# Mutating a nanobody against CB1 cannabinoid receptor-interacting protein 1

An arginine on a β-strand, touched by two nanobody loops at once, marks this site on CB1 cannabinoid receptor-interacting protein 1 from Neoheterodontei. All structures and binding changes here are computed predictions, not laboratory measurements.

Target: MIPNLNMSIRIFKVDGATPIHMKPDGKRFQQAFTLKLNKDTDHVMAFNLRPATCIRKLMVNGELHKLELVKGKANDEEMDGRTYRTLFTTKGFELTKSGKRREILILIELENGVYMKVTLQCKVYAPGDKSHAQWGDKLSMIDMNCSLDPAHNYITILKEKYL

Starting nanobody: EVQLVESGGGLVQPGGSLRLSCAASGFIFILFAMSWVRQAPGKGLEWIGRILVSGSTSYNPSLKSLVTISRDNSKNTLYLQMNSLRAEDTATYYCARSDVFDEEASDGTDDLAYWGQGTTVTVSS

Folding the sequences together gives this model.
Amino acid sequence: MIPNLNMSIRIFKVDGATPIHMKPDGKRFQQAFTLKLNKDTDHVMAFNLRPATCIRKLMVNGELHKLELVKGKANDEEMDGRTYRTLFTTKGFELTKSGKRREILILIELENGVYMKVTLQCKVYAPGDKSHAQWGDKLSMIDMNCSLDPAHNYITILKEKYL
Amino acid sequence: EVQLVESGGGLVQPGGSLRLSCAASGFIFILFAMSWVRQAPGKGLEWIGRILVSGSTSYNPSLKSLVTISRDNSKNTLYLQMNSLRAEDTATYYCARSDVFDEEASDGTDDLAYWGQGTTVTVSS
Repeated sequence: MIPNLNMSIRIFKVDGATPIHMKPDGKRFQQAFTLKLNKDTDHVMAFNLRPATCIRKLMVNGELHKLELVKGKANDEEMDGRTYRTLFTTKGFELTKSGKRREILILIELENGVYMKVTLQCKVYAPGDKSHAQWGDKLSMIDMNCSLDPAHNYITILKEKYL
Repeated sequence: EVQLVESGGGLVQPGGSLRLSCAASGFIFILFAMSWVRQAPGKGLEWIGRILVSGSTSYNPSLKSLVTISRDNSKNTLYLQMNSLRAEDTATYYCARSDVFDEEASDGTDDLAYWGQGTTVTVSS
């Protein structure tokens, strides 16, 4: 059976659990939406996988990230997903120049040697910038409908929705 | 390995104050909400309150005026400040990690995944 996988990604600042903002970028760049990030800022990045699927390794921009498995409520059999959290930092990011964008490459190794690649597009603003970095819509989640390519043992993203 | 170690308990006179600490290790502390719970001798568990990832707090209404929860993420430490202590505040005090997101957190012990061993507070003349 070829599994269908739904994966969602949430990103928000640790400080105040503050949402990050985004803007549509049309056809000017590789991705339709740009996430607006502040330099030197810690975020919670959370992955929810439905049906429940193990993440073996997470790499963000080539760096291995420690995943914290979120234990669900006891005896909640209606929770058919698995959630992981990691710390995502923009420490060491350079400010993004006018008219430019930066990519964040997320490589996810799942169970059974299956892998998945997610590319996020962002613009990096000065630490504490509340004017430009907070213009646009608040990001609630990035929701992805995916399917396994059994011939190549990787996940293809069929539909991506920024909410 | 998730570890939570409470300290700061002991004997205190009625009307006194006490600050408990909970040292966390084995996980990325700032990613999780944390709670304090107590159990008086021969009684059930009583939820005291919670501090969320955001820093927002929620308290048991019966204890709200007597307690303050704070966290220091740079030290991986959770705190419980208790004031105007009474004999009925004699209990073992536990810290615990909540594994739900802030918007899904409930008041109580249902979402507490990991617990410390507790520290005992005795309020006596």

That arginine, target R85, meets the binder's CDR1 and CDR3 loops. The target also offers hydrophobic side chains (F12, V14, V44, L87) and more basic ones (R10, K66, K71, K73).

Numbering is sequential along each chain, and residues are the binder's unless labelled as target. Each variant is compared with the parent sequence, the best design so far.

## F32->W and D111->I

What follows from enlarging a CDR1 ring and removing a CDR3 charge?

Result: The variant is expected to be a much weaker binder. In the parent sequence, F32 rests against target E68 and R85, and D111 against target K73. The variant cannot be placed reliably, so its contacts are unknown.

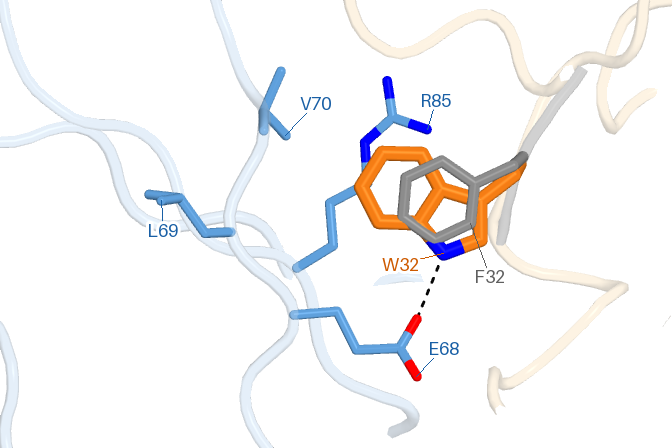
F32->W near target E68 and R85, with the old side chain gray, the new one orange and target residues blue. Only one of the repeated predictions is pictured each time, with dashes for its possible hydrogen bonds; the text follows the consensus of the predictions, so the two can differ.

## G26->I and A113->S

How do a CDR1 isoleucine and a CDR3 serine fare?

Result: A stronger binder is expected, and it becomes the parent sequence. G26 only grazes target K66, whereas I26 forms a backbone hydrogen bond to it, perhaps because replacing glycine steadies the loop. S113 keeps alanine's contact with target K71, while D111 leaves target K73.

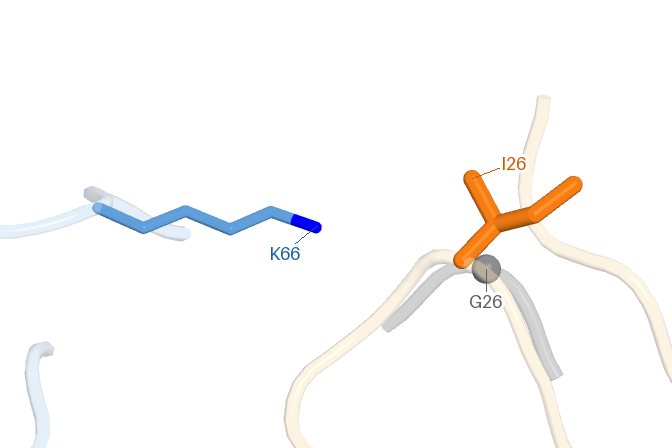
G26->I beside target K66.

## I28->R and I30->V

What happens when two CDR1 isoleucines change together?

Result: This pair is expected to give a far weaker binder. I28 lies against target K66 and E68, with a backbone hydrogen bond to the latter, and I30 touches target L87. No dependable pose emerges, though arginine may be repelled by the lysine.

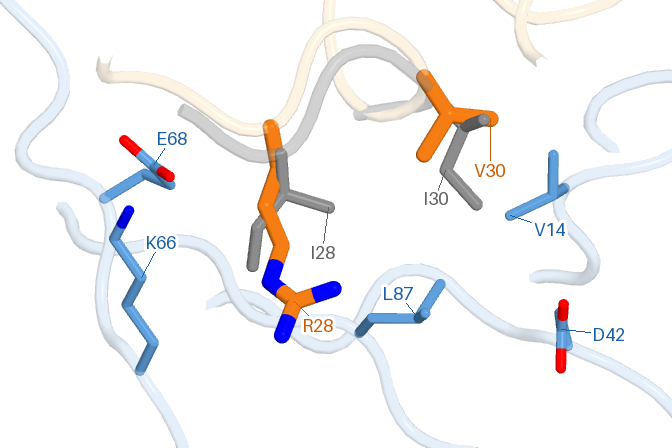
I28->R and I30->V among target V14, K66, E68 and L87.

## V100->Q and E104->D

What do an amide and a shorter acid do in CDR3?

Result: The design is expected to be a weaker binder. V100 touches target K73 and makes a backbone hydrogen bond to target R85, which Q100 merely brushes. D104 loses E104's backbone bond to target K73. E103's salt bridge to target R10 also disappears, and new contacts from R97 and D111 apparently fail to compensate.

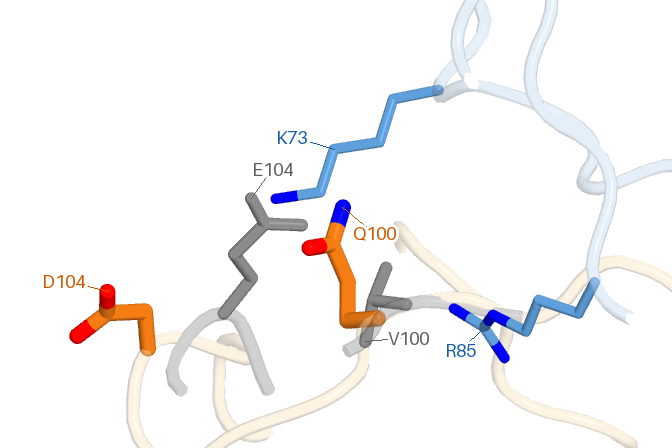
V100->Q and E104->D with target K73 and R85.

## F101->L and E103->D

How does shrinking these CDR3 side chains affect binding?

Result: The variant is expected to be a stronger binder, and both mutations carry forward. L101 keeps phenylalanine's contacts with target F12 and R85 but drops target R10 and A46. D103 preserves the salt bridge to target R10. Although V100 leaves target K73, R97 gains a hydrogen bond to the target L69 backbone and D102 reaches target A17, suggesting a better-seated loop.

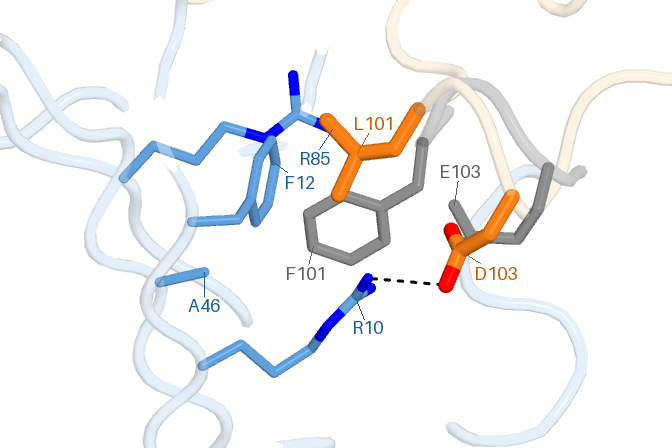
F101->L and E103->D with target R10, F12, A46 and R85.

## V53->R and S113->A

What if CDR2 gains an arginine and position 113 reverts?

Result: A much weaker binder is expected. V53 touches target V14; R53 bonds to that residue's backbone and lies against target F12 and V44, possibly a poor environment for a charge. S54 and D102 lose target A17, and A113 loses serine's faint contact with target K71.

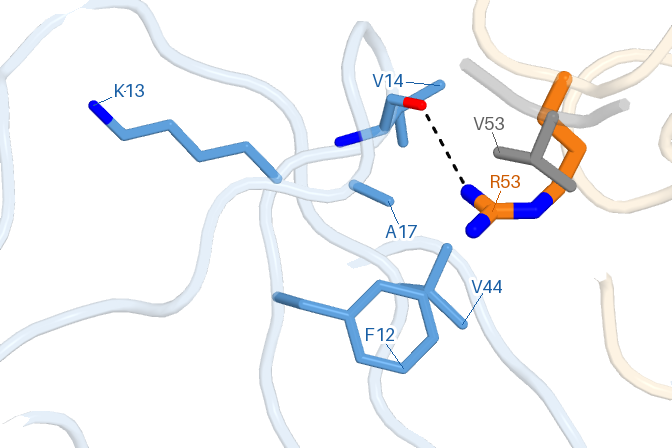
V53->R among target F12, V14, A17 and V44.

## L101->F and T109->I

What comes of restoring F101 alongside a new CDR3 isoleucine?

Result: This variant is expected to be a far weaker binder. F101 keeps target R85 but trades target F12 for target A46 and T83. R97 and D102 lose their contacts, which may explain the decline. Neither residue at 109 steadily touches the target.

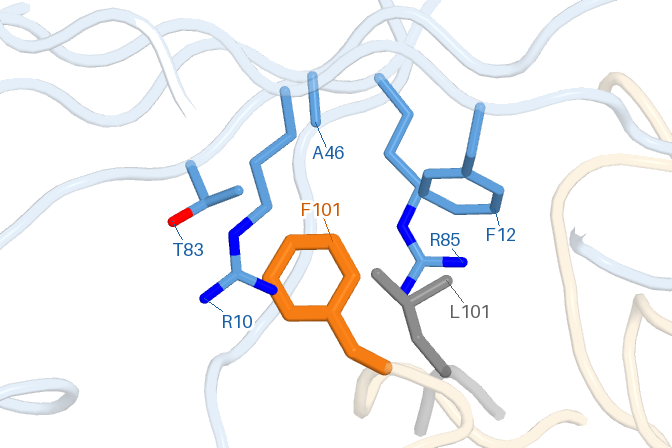
L101->F near target F12, A46, T83 and R85.

## S113->R and Y114->F

How does the end of CDR3 respond to these mutations?

Result: The expectation is a much weaker binder. Where serine only grazes target K71, R113 packs against it and bonds to the backbone of target G72 and K73. However, F114 loses tyrosine's packing and hydrogen bond with target K71, and R97 and D99 lose contacts, plausibly outweighing the gains.

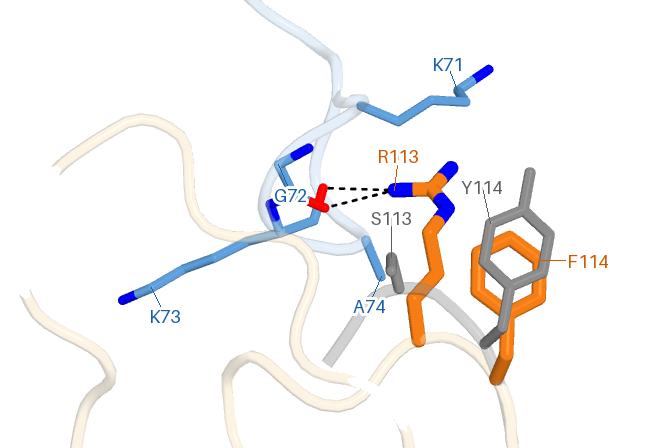
S113->R and Y114->F beside target K71, G72 and K73.

## R97->D and S113->E

What is the effect of two more acids in CDR3?

Result: They are expected to make a far weaker binder. R97 bonds to the target L69 backbone, and S113 brushes target K71. The variant has no reliable pose, but an aspartate side chain cannot donate hydrogen bonds as arginine does.

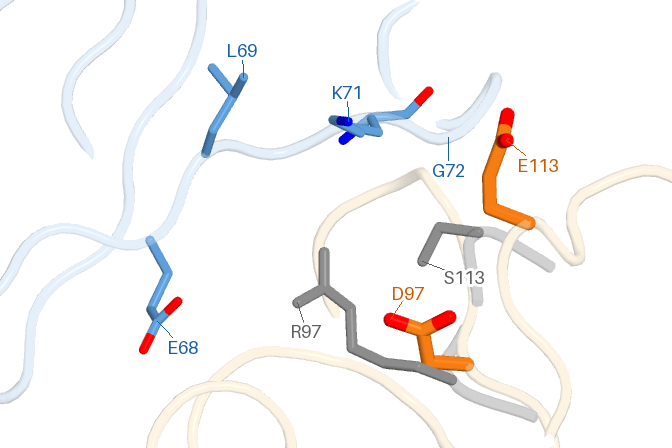
R97->D and S113->E laid onto the parent's pose, near target L69 and K71.

## F27->Y and D111->I

What if CDR1 gains a hydroxyl while CDR3 loses an acid?

Result: A much weaker binder is expected, and its placement is uncertain. F27 only skims target K66 and E68, while D111 now forms a salt bridge with target K73 that isoleucine cannot make. Both variants with D111->I fare badly, though neither isolates it.

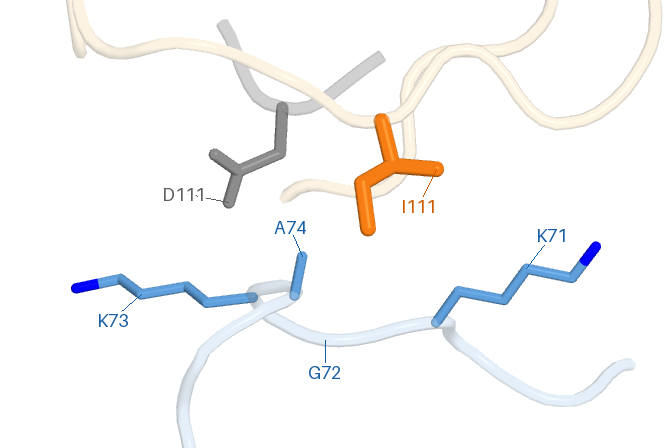
D111->I near target K71 and K73.

## F27->H and L101->Y

How do polar rings fare in CDR1 and CDR3?

Result: The design is expected to be a far weaker binder. F27 has little contact, whereas L101 sits against target F12 and R85. Tyrosine may crowd that spot, but no trustworthy pose confirms it.

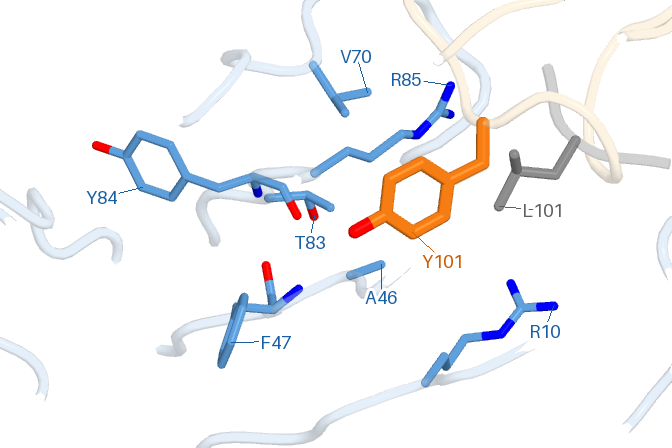
L101->Y laid onto the parent's pose, near target A46, T83 and R85.

## D103->F and E104->D

What happens when neighboring CDR3 acids change?

Result: A much weaker binder is expected. F103 loses the salt bridge to target R10, a likely cause. D104 also loses glutamate's light touch on that arginine, and D102 leaves target A17.

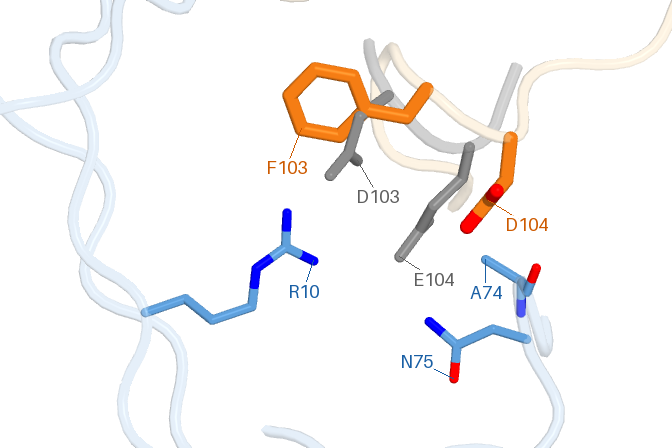
D103->F and E104->D with target R10, A74 and N75.

## V53->I and T109->P

What do a CDR2 isoleucine and a CDR3 proline bring?

Result: This variant is expected to be a stronger binder and becomes the parent sequence. I53 keeps valine's contact with target V14 and adds target V44, probably covering the hydrophobic patch more fully. Position 109 still has no steady contact, though proline might stiffen the loop.

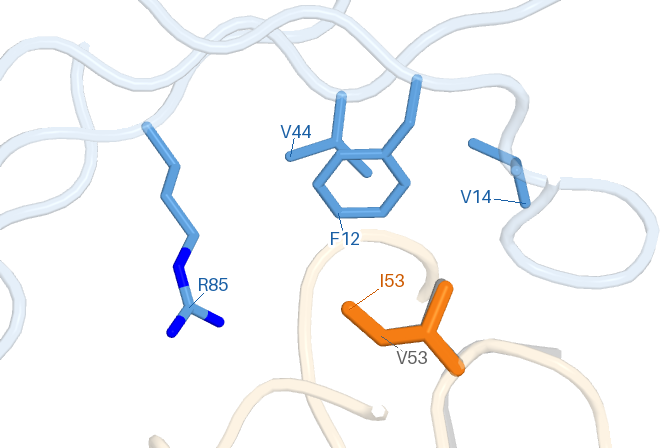
V53->I among target F12, V14 and V44.

## F32->Y and R97->F

How do these aromatic substitutions in CDR1 and CDR3 play out?

Result: They are expected to yield a far weaker binder, with no dependable pose. Phenylalanine's side chain cannot replace R97's bond to the target L69 backbone, and tyrosine's hydroxyl may disturb F32's fit against target E68 and R85.

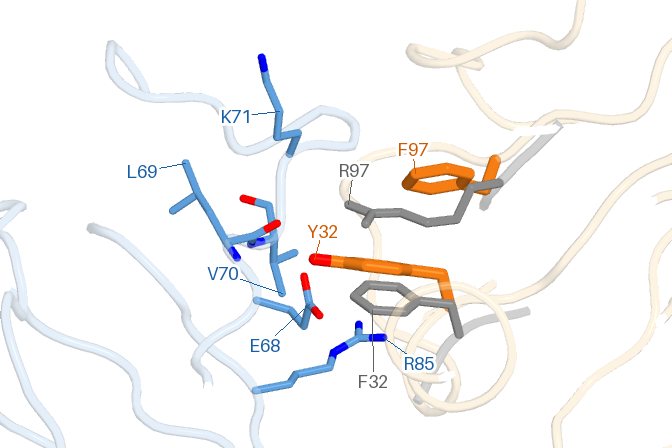
F32->Y and R97->F laid onto the parent's pose, near target E68, L69 and R85.

## F32->K and L101->D

What if charges replace two hydrophobic residues?

Result: The variant is expected to be a much weaker binder and cannot be placed with confidence. F32 and L101 both rest on target R85, and on target E68 and F12 respectively. Potential charge pairing seems a poor substitute for that packing.

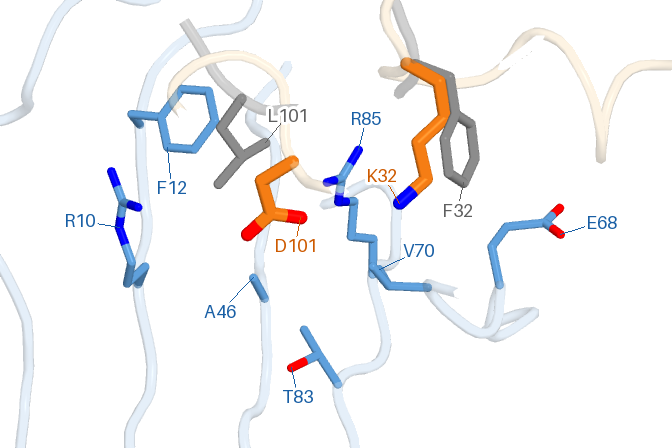
F32->K and L101->D laid onto the parent's pose, near target F12, E68 and R85.

## I53->Y and D103->E

What follows from larger side chains in CDR2 and CDR3?

Result: A far weaker binder is expected. Y53 keeps target V44 and reaches target F12 and A17, but both it and I30 lose target V14. E103 retains the salt bridge to target R10 and E104 adds another, so the bulky ring is the likelier cause.

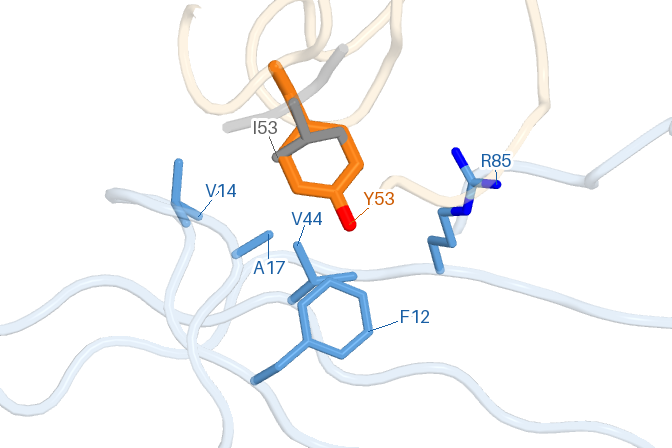
I53->Y among target F12, V14, A17 and V44.

## The final design

The best design carries G26->I, V53->I, F101->L, E103->D, T109->P and A113->S. It is expected to be a much stronger binder than the start, with a confidently predicted interface.

Final nanobody: EVQLVESGGGLVQPGGSLRLSCAASIFIFILFAMSWVRQAPGKGLEWIGRILISGSTSYNPSLKSLVTISRDNSKNTLYLQMNSLRAEDTATYYCARSDVLDDEASDGPDDLSYWGQGTTVTVSS

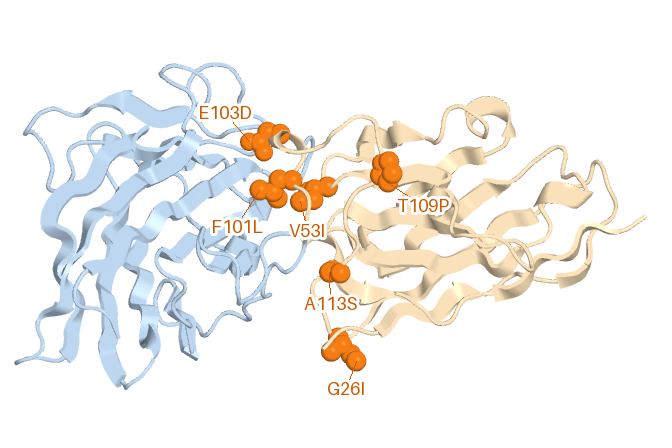
The final complex, with the target pale blue, the binder pale orange and side chains that differ from the start as orange spheres.

## What this target wants

Because the mutations come in pairs, preferences at single positions are inferences. The predictions favor a hydrophobic CDR1 (I26, I28, I30, L31, F32), with backbone hydrogen bonds to target K66, E68 and R85. They also favor medium aliphatic side chains at 53, against target V14 and V44, and at 101, against target F12 and R85.

The favored polar contacts are an acid at 103 for target R10, R97 as a donor to the target L69 backbone, and D99 and Y114 around target K71. Designs fare poorly with rings or charges at 53 or 101, or with replacements for I28, F32, R97 or D111. New hydrogen bonds and salt bridges do not ensure better predicted binding when existing contacts are lost.